Researcher: The target is a YfiR family protein from Verrucomicrobiota, possibly a single domain of it: MRIARRQFLGHLLAAALAVALAWELSAQTPLSPYQHKALYLFNFAKYTEWPKDAFAGDDAPFVLGILGKDPFGKDLEVIKGKTVRGRKLEVKYFSTLEEVSGCQLLFIALSETNNLAQILKALENTSVLTIAEADGFLQASGMINLVTEKKTAGTQSVAFEVNLAAAQKANLKLDAQLLKLARNVLRT

The starting design is a 94-residue minibinder: MSEDEKIAFEILAKIIDKGAKLVFGDLDEEEQKKLKKEIAELLEEFAKYATDPKKVLDEAEKYLEENKDSMSGKDFFHEVEFLDWIKYKLEKLQ

Predicted structure:
Amino acid sequence: MRIARRQFLGHLLAAALAVALAWELSAQTPLSPYQHKALYLFNFAKYTEWPKDAFAGDDAPFVLGILGKDPFGKDLEVIKGKTVRGRKLEVKYFSTLEEVSGCQLLFIALSETNNLAQILKALENTSVLTIAEADGFLQASGMINLVTEKKTAGTQSVAFEVNLAAAQKANLKLDAQLLKLARNVLRT
Amino acid sequence: MSEDEKIAFEILAKIIDKGAKLVFGDLDEEEQKKLKKEIAELLEEFAKYATDPKKVLDEAEKYLEENKDSMSGKDFFHEVEFLDWIKYKLEKLQ
Repeated sequence: MRIARRQFLGHLLAAALAVALAWELSAQTPLSPYQHKALYLFNFAKYTEWPKDAFAGDDAPFVLGILGKDPFGKDLEVIKGKTVRGRKLEVKYFSTLEEVSGCQLLFIALSETNNLAQILKALENTSVLTIAEADGFLQASGMINLVTEKKTAGTQSVAFEVNLAAAQKANLKLDAQLLKLARNVLRT
Repeated sequence: MSEDEKIAFEILAKIIDKGAKLVFGDLDEEEQKKLKKEIAELLEEFAKYATDPKKVLDEAEKYLEENKDSMSGKDFFHEVEFLDWIKYKLEKLQ
């Protein structure tokens, strides 16, 4: 009786999931741009190697920092509560550069576009993976820039570009297959 | 995994492959329509066999990680992202 009840509940859950996915996938844009960007942040966290001294200890969380005006809002829910590289994923929100501390990955919001050079200089001797969505970010020695593209069918997708030289200077090791997905890789 | 769960896993692998292409690929309208129909049929079949959908999704994640080096980087990361999105949707139903 109890086993049959669990199998029945499992089938109901699978049916509900199937209906939800079919409904979502019938839409023009089933994944919003900032949900897609959040999933990229999660992949950058999973497929980048940090030096051991980037963490306070073996039990320290993986901290995703957001500097400036948060563009994700609810869309960040797709990655909250996850585990990455054996560590609990935590999100911290910073209003100013002076507040930034204890993160392995820093998303720099568009509200900070006029401060990118100052932010990147402050982080130049750290192993913080810097990510933004601003023109010229890689040329200013930012590491990953997210880009929105228009698809053939008129919907939007998200791509990214990498400044590998900047990441290497920070002792960050990006996965080779992640680099193959990048739209562009600056090696020098 | 049970025999039903093995069948559900094989169906899920097809769903992930096609779904990643639909969501992250650059398809024309006819290709999108074809994939949407194929995925809807696979989802109906998945529901018949997935007695423990979370377990099957966890096995799919393990499979992708174990086979990362045998896949193109584009296919691998798009399938990982699609699977992560499915897992999120399952969490929202609970």

Where does it sit?

Modeller: The binder's helices meet a largely nonpolar target helix running from about Gly10 to Ser26, a more polar surface around the target's His36, Asn43 and Tyr47, and a patch at its Gln177 to Leu181. Every structure and binding outcome here is predicted, not measured.

Researcher: Consider P53F, K89R and L90Y. Binder Pro53 rests on target Gly10, Leu13 and Ala14, Lys89 forms a salt bridge with target Glu24, and Leu90 covers target Leu13 and Leu17. Does this candidate raise, lower or preserve binding?

Modeller: It lowers predicted binding sharply, so the starting design stays. The binder cannot be placed reliably, leaving no new contacts to read. Two added rings may crowd the target helix, but that is a guess.

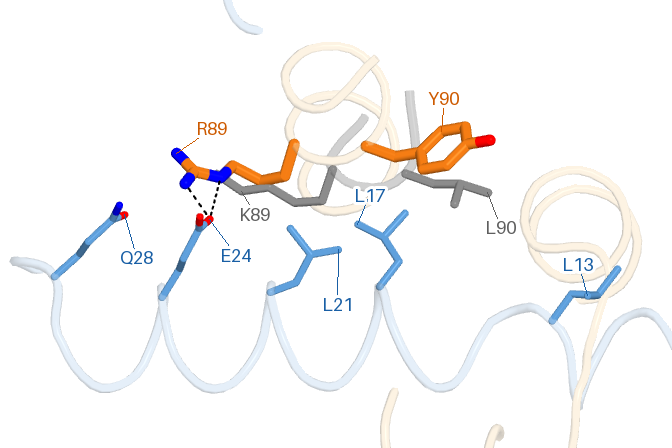
K89R and L90Y near target Leu13, Leu17, Leu21 and Glu24, with old side chains gray, new ones orange and target residues blue. In every panel, a dashed line is a polar contact in that particular model; the description keeps to bonds found in a majority of the models.

Researcher: Do L27Y, A47F and L93V make a better or worse binder? Binder Leu27 grazes target Ala153, Ala47 sits against target Ala14 and Ala15 with a backbone hydrogen bond to His11, and Leu93 meets target Leu13, Ala16 and Leu17.

Modeller: A far worse one, as predicted. Tyr27 stays peripheral and Val93 reaches target Leu17 and Ala20. Phe47 spreads over target Ala14, Leu17, Ala18 and Leu21 but loses the hydrogen bond. Its bulk may disturb a close fit between helices.

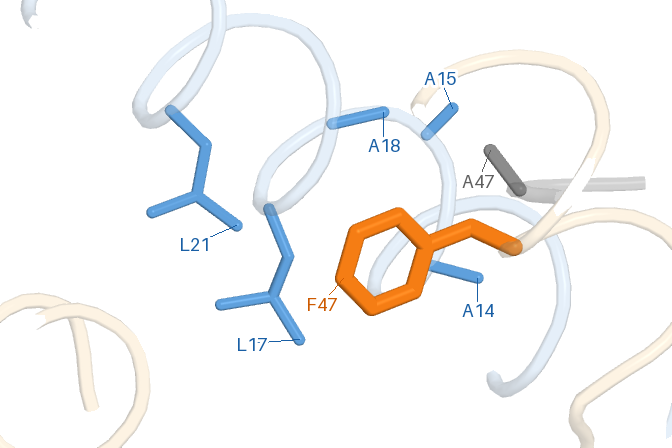
A47F beside target Ala14, Ala15, Leu17, Ala18 and Leu21.

Researcher: Binder Gly73, in the fourth helix, only brushes target Gln177. Is binding lost with G73A?

Modeller: No, it is predicted to be gained, and this becomes the best design so far. Ala73 nestles against target Gln177, Lys180 and Leu181. The methyl group probably fills a small gap, and alanine also suits a helix better than glycine does.

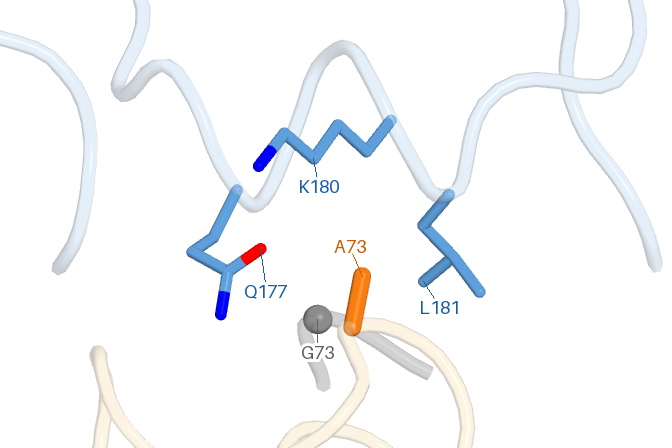
G73A beside target Gln177, Lys180 and Leu181.

Researcher: With Ala73 against those target residues, how would A73Q change engagement?

Modeller: It greatly weakens modelled engagement, so alanine stays. Gln73 meets target Gln177 and Lys180 but not Leu181, and binder Met71 loses its backbone hydrogen bond to Gln177. The space seems to suit a methyl group better than a long polar chain.

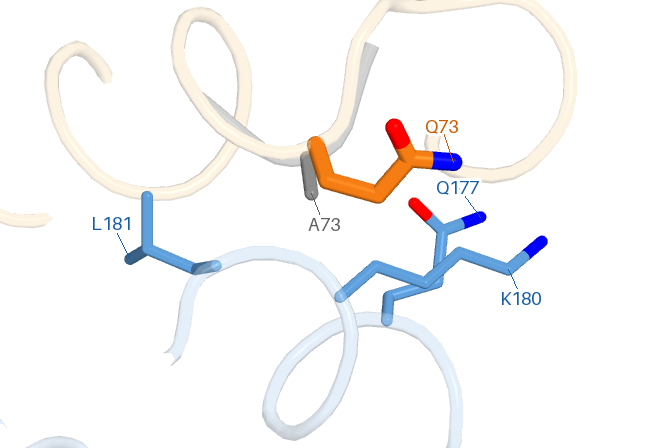
A73Q beside target Gln177, Lys180 and Leu181.

Researcher: Is the candidate with L43E, A50V and L90V a weaker or stronger partner? Binder Leu43 lies on target Ala18, Leu21 and Ala22, Ala50 skims target Gly10, His11 and Ala14, and Leu90 covers target Leu13 and Leu17.

Modeller: Much weaker, the prediction suggests. The binder shifts, Glu43 only grazes target Trp23, Val50 remains marginal, and Val90 has no consistent contact. A charge facing a nonpolar surface and a shortened side chain could both contribute.

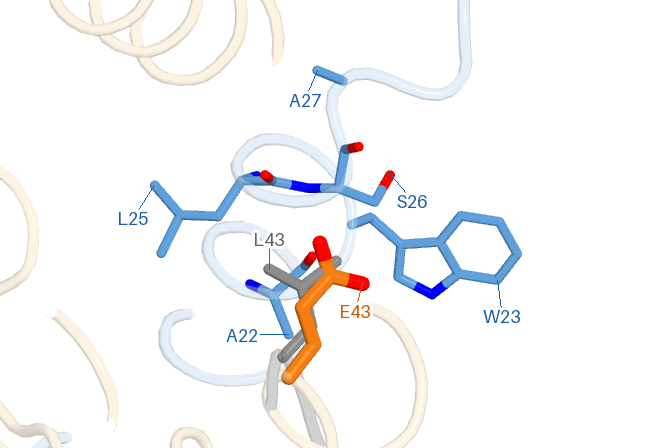
L43E near target Ala22, Trp23, Leu25 and Ser26, with the old binder laid onto the new pose.

Researcher: Consider F24Y, A50M and F76L. Binder Phe24 meets target Leu31 and His36, Ala50 lies just off target Ala14, and Phe76 leans on target Tyr47. Is binding raised, lowered or preserved?

Modeller: Lowered considerably, by prediction. Tyr24 keeps the same partners and Met50 reaches target Ala14, but Leu76 trades target Tyr47 for Gln177. Binder Glu65 also loses its hydrogen bond to Tyr47, so a loosened hold on that ring is a plausible cause.

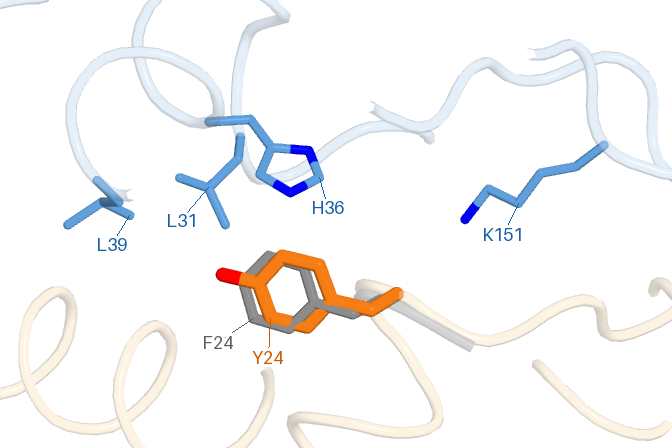
F24Y beside target Leu31, His36, Leu39 and Lys151.

Researcher: Would I11A, A40F and L90F give a better or worse binder? Binder Ile11 and Ala40 have no regular target contact, while Leu90 covers target Leu13 and Leu17.

Modeller: A better one, computationally, and all three changes join G73A in the best design so far. Ala11 still makes no contact, Phe40 reaches target Ala22, and Phe90 keeps both leucines. Binder Phe46 now meets target Ala14 and Leu17. Broader nonpolar coverage probably helps, though no single change can take the credit.

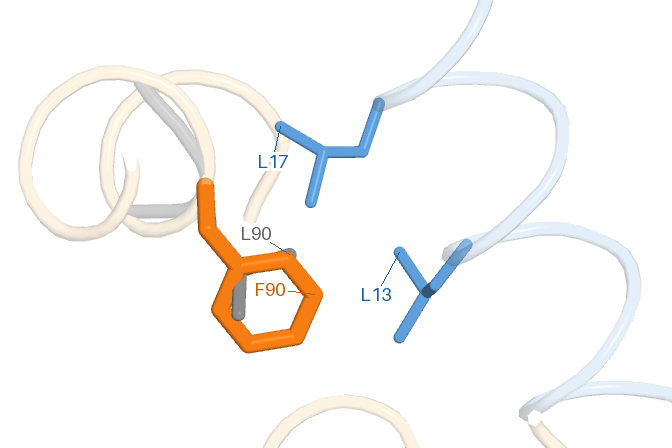
L90F beside target Leu13 and Leu17.

Researcher: Binder Lys48 brushes target His11, Lys89 meets target Leu21 and pairs with Glu24, and Phe90 lies on target Leu13 and Leu17. Is binding lost with K48R, K89R and F90M?

Modeller: Yes, predicted binding declines steeply. Each new residue keeps its predecessor's partners, including the salt bridge, although binder Phe46 leaves target Leu17. The contacts do little to explain so large a drop.

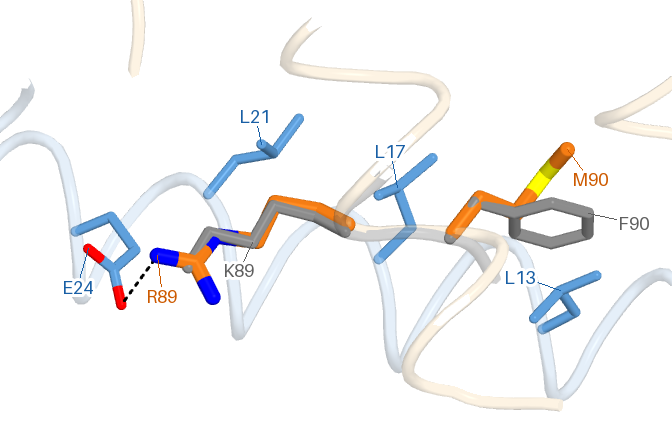
K89R and F90M beside target Leu13, Leu17, Leu21 and Glu24.

Researcher: How would K36R, K74A and Q94H change engagement? These binder residues make only light contact: Lys36 with target Leu25 to Ala27, Lys74 with target Leu181, and Gln94 with target Leu13.

Modeller: They leave expected engagement about unchanged and are not kept. Arg36 hydrogen-bonds to the backbone of target Leu25 and Ala27, while Ala74 and His94 stay marginal. Hydrogen bonds at an exposed edge compete with water, which may be why they bring no evident gain.

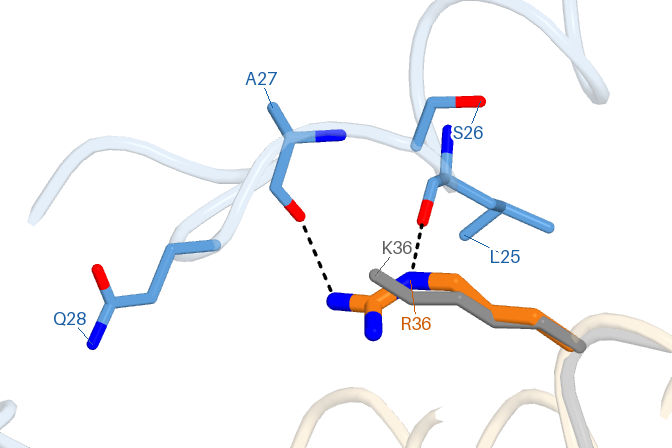
K36R beside target Leu25, Ser26, Ala27 and Gln28.

Researcher: Is the candidate with L43I, F90Y and L93A weaker or stronger? Binder Leu43 meets target Ala18, Leu21 and Ala22, Phe90 target Leu13 and Leu17, and Leu93 target Ala16 and Leu17.

Modeller: Weaker, it appears from the model. Ile43 loses target Ala22 and Ala93 loses target Leu17, while Tyr90 keeps its partners but brings a hydroxyl to a greasy surface. Thinner nonpolar contact along the helix is a likely reason.

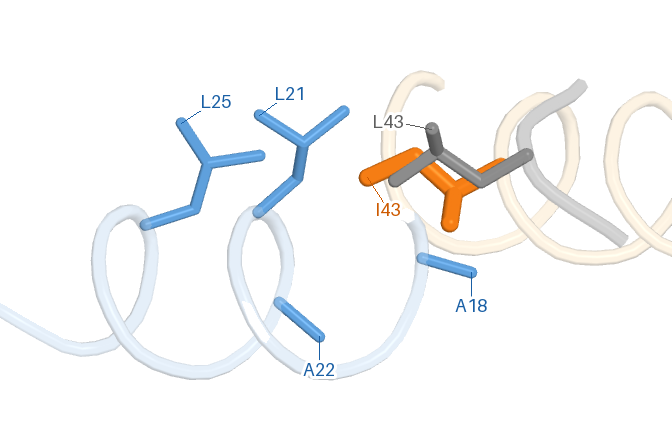
L43I beside target Ala18, Leu21, Ala22 and Leu25.

Researcher: Consider E65D, F77M and V80M. Binder Glu65 hydrogen-bonds to target Tyr47, Phe77 sits among target Tyr47, Gln177, Leu178 and Leu181, and Val80 skims target Asn43, Lys46 and Tyr47. Does binding rise, fall or hold?

Modeller: It is predicted to fall a long way. The shorter Asp65 loses the hydrogen bond, Met77 exchanges target Gln177 for Asn43, and Met80 adds little. Binder Lys68 also loses its salt bridge to target Asp175. This region seems to depend on reach and shape as well as chemical type.

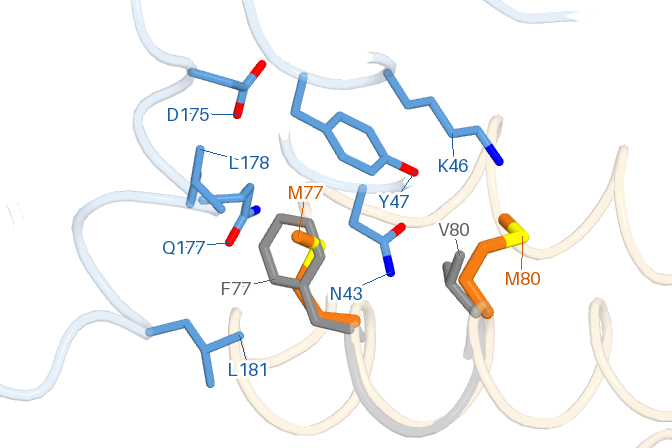
F77M and V80M near target Asn43, Lys46, Tyr47, Gln177, Leu178 and Leu181.

Researcher: Do F24V, P53E and E65I make it better or worse? Binder Phe24 meets target Leu31 and His36, Pro53 target Gly10, Leu13 and Ala14, and Glu65 target Tyr47.

Modeller: Far worse in the prediction, with no trustworthy arrangement of the complex. The changes remove a ring, put charge by a nonpolar patch and remove a hydrogen-bond acceptor. Any of these might be responsible.

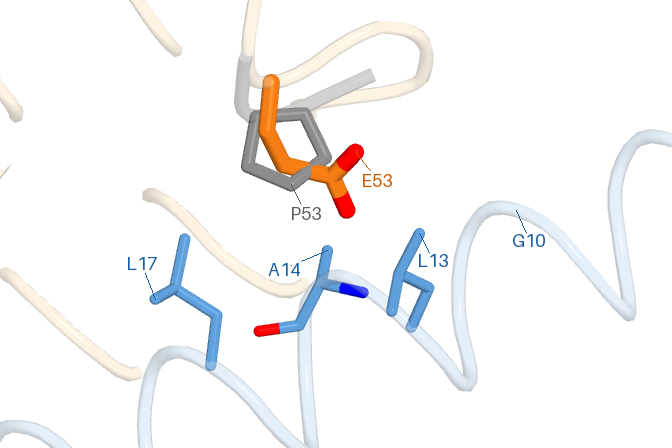
P53E near target Gly10, Leu13, Ala14 and Leu17.

Researcher: Is binding lost with L43R, A73S and D84Q? Binder Leu43 lies on target Ala18, Leu21 and Ala22, Ala73 against target Gln177, Lys180 and Leu181, and Asp84 meets target Phe42 and pairs with Lys46.

Modeller: Yes, computed binding drops heavily, and the binder moves. Arg43 ends up at target Ala22 and Trp23. Ser73 hydrogen-bonds to the backbone of target Gln177 but loses Leu181, and Gln84 swaps the salt bridge for a hydrogen bond to target Lys82. As with L43E, charge at position 43 accompanies a shift, making it a suspect.

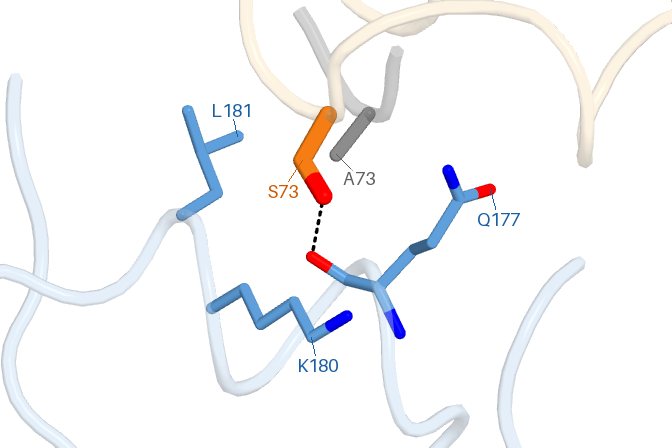
A73S beside target Gln177, Lys180 and Leu181.

Researcher: How would P53V, E81L and K87Q change engagement? Binder Pro53 rests on target Gly10, Leu13 and Ala14, Glu81 hydrogen-bonds to target His36 and Asn43 beside Leu39, and Lys87 grazes target Lys82.

Modeller: They strengthen predicted engagement, and all three enter the best design so far. Val53 keeps target Leu13 and Ala14, and Gln87 stays peripheral. Leu81 fits against target Leu39, Tyr40 and Asn43, while binder Asp84 picks up a hydrogen bond to Asn43. Leucine may avoid the cost of burying a charge, though its effect is not isolated.

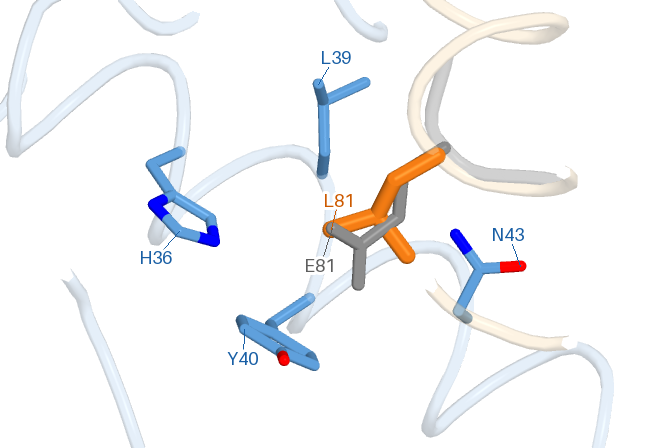
E81L beside target His36, Leu39, Tyr40 and Asn43.

Researcher: Binder Lys48 only brushes target His11. Is the K48R candidate a weaker or stronger partner?

Modeller: Apparently neither, by prediction, so lysine stays. Arg48 keeps the charge and the same faint contact. This hints that the earlier decline with K48R came from K89R, F90M or both.

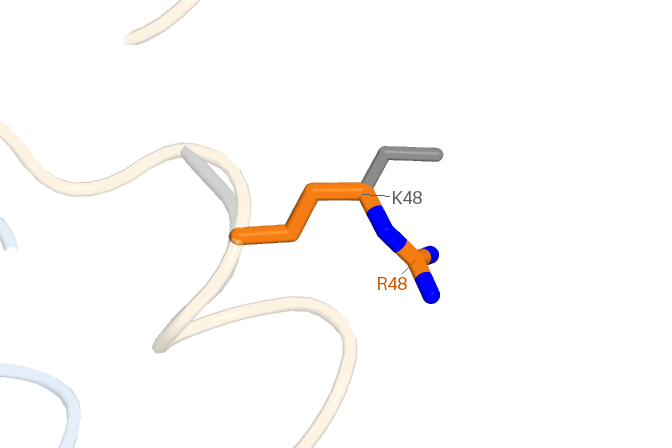
K48R, with no target residue close enough to be drawn.

Researcher: Which design is best overall?

Modeller: The one carrying I11A, A40F, P53V, G73A, E81L, K87Q and L90F, predicted to bind far better than the start and with a confidently modelled interface: MSEDEKIAFEALAKIIDKGAKLVFGDLDEEEQKKLKKEIFELLEEFAKYATDVKKVLDEAEKYLEENKDSMSAKDFFHEVLFLDWIQYKFEKLQ

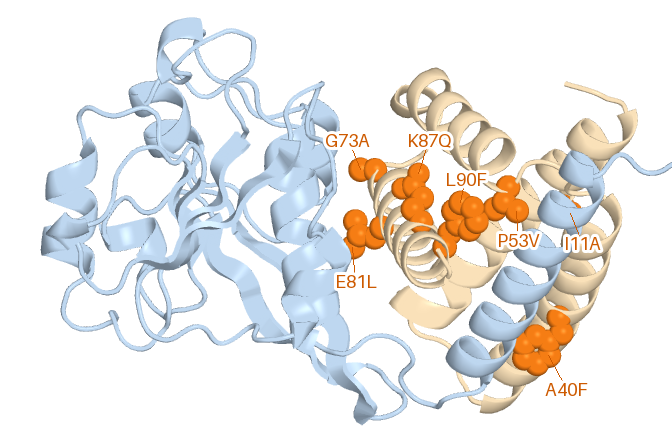
The final complex, with the target pale blue, the binder pale orange and side chains that differ from the start as orange spheres.

Researcher: What does this target want from a binder?

Modeller: The predictions favor close nonpolar coverage of the target helix from Leu13 to Leu25, supplied by binder Phe40, Leu43, Phe46, Val53, Trp85, Phe90 and Leu93, with a small alanine at 47. They favor binder Leu81 against target Leu39 and Tyr40, Phe24 by target Leu31, and Phe76 and Phe77 around target Tyr47. Binder position 73 is the clearest case, with alanine beating both glycine and glutamine.

The favored design also keeps polar links from binder Glu65 to target Tyr47, Lys68 to target Asp175, and Lys89 to target Glu24. The predictions argue against charge at binder position 43, bulk at 47 or 73, shortening 65, 90 or 93, and removing the rings at 24, 76 or 77. Apart from position 73, those warnings come from combined changes and are less certain.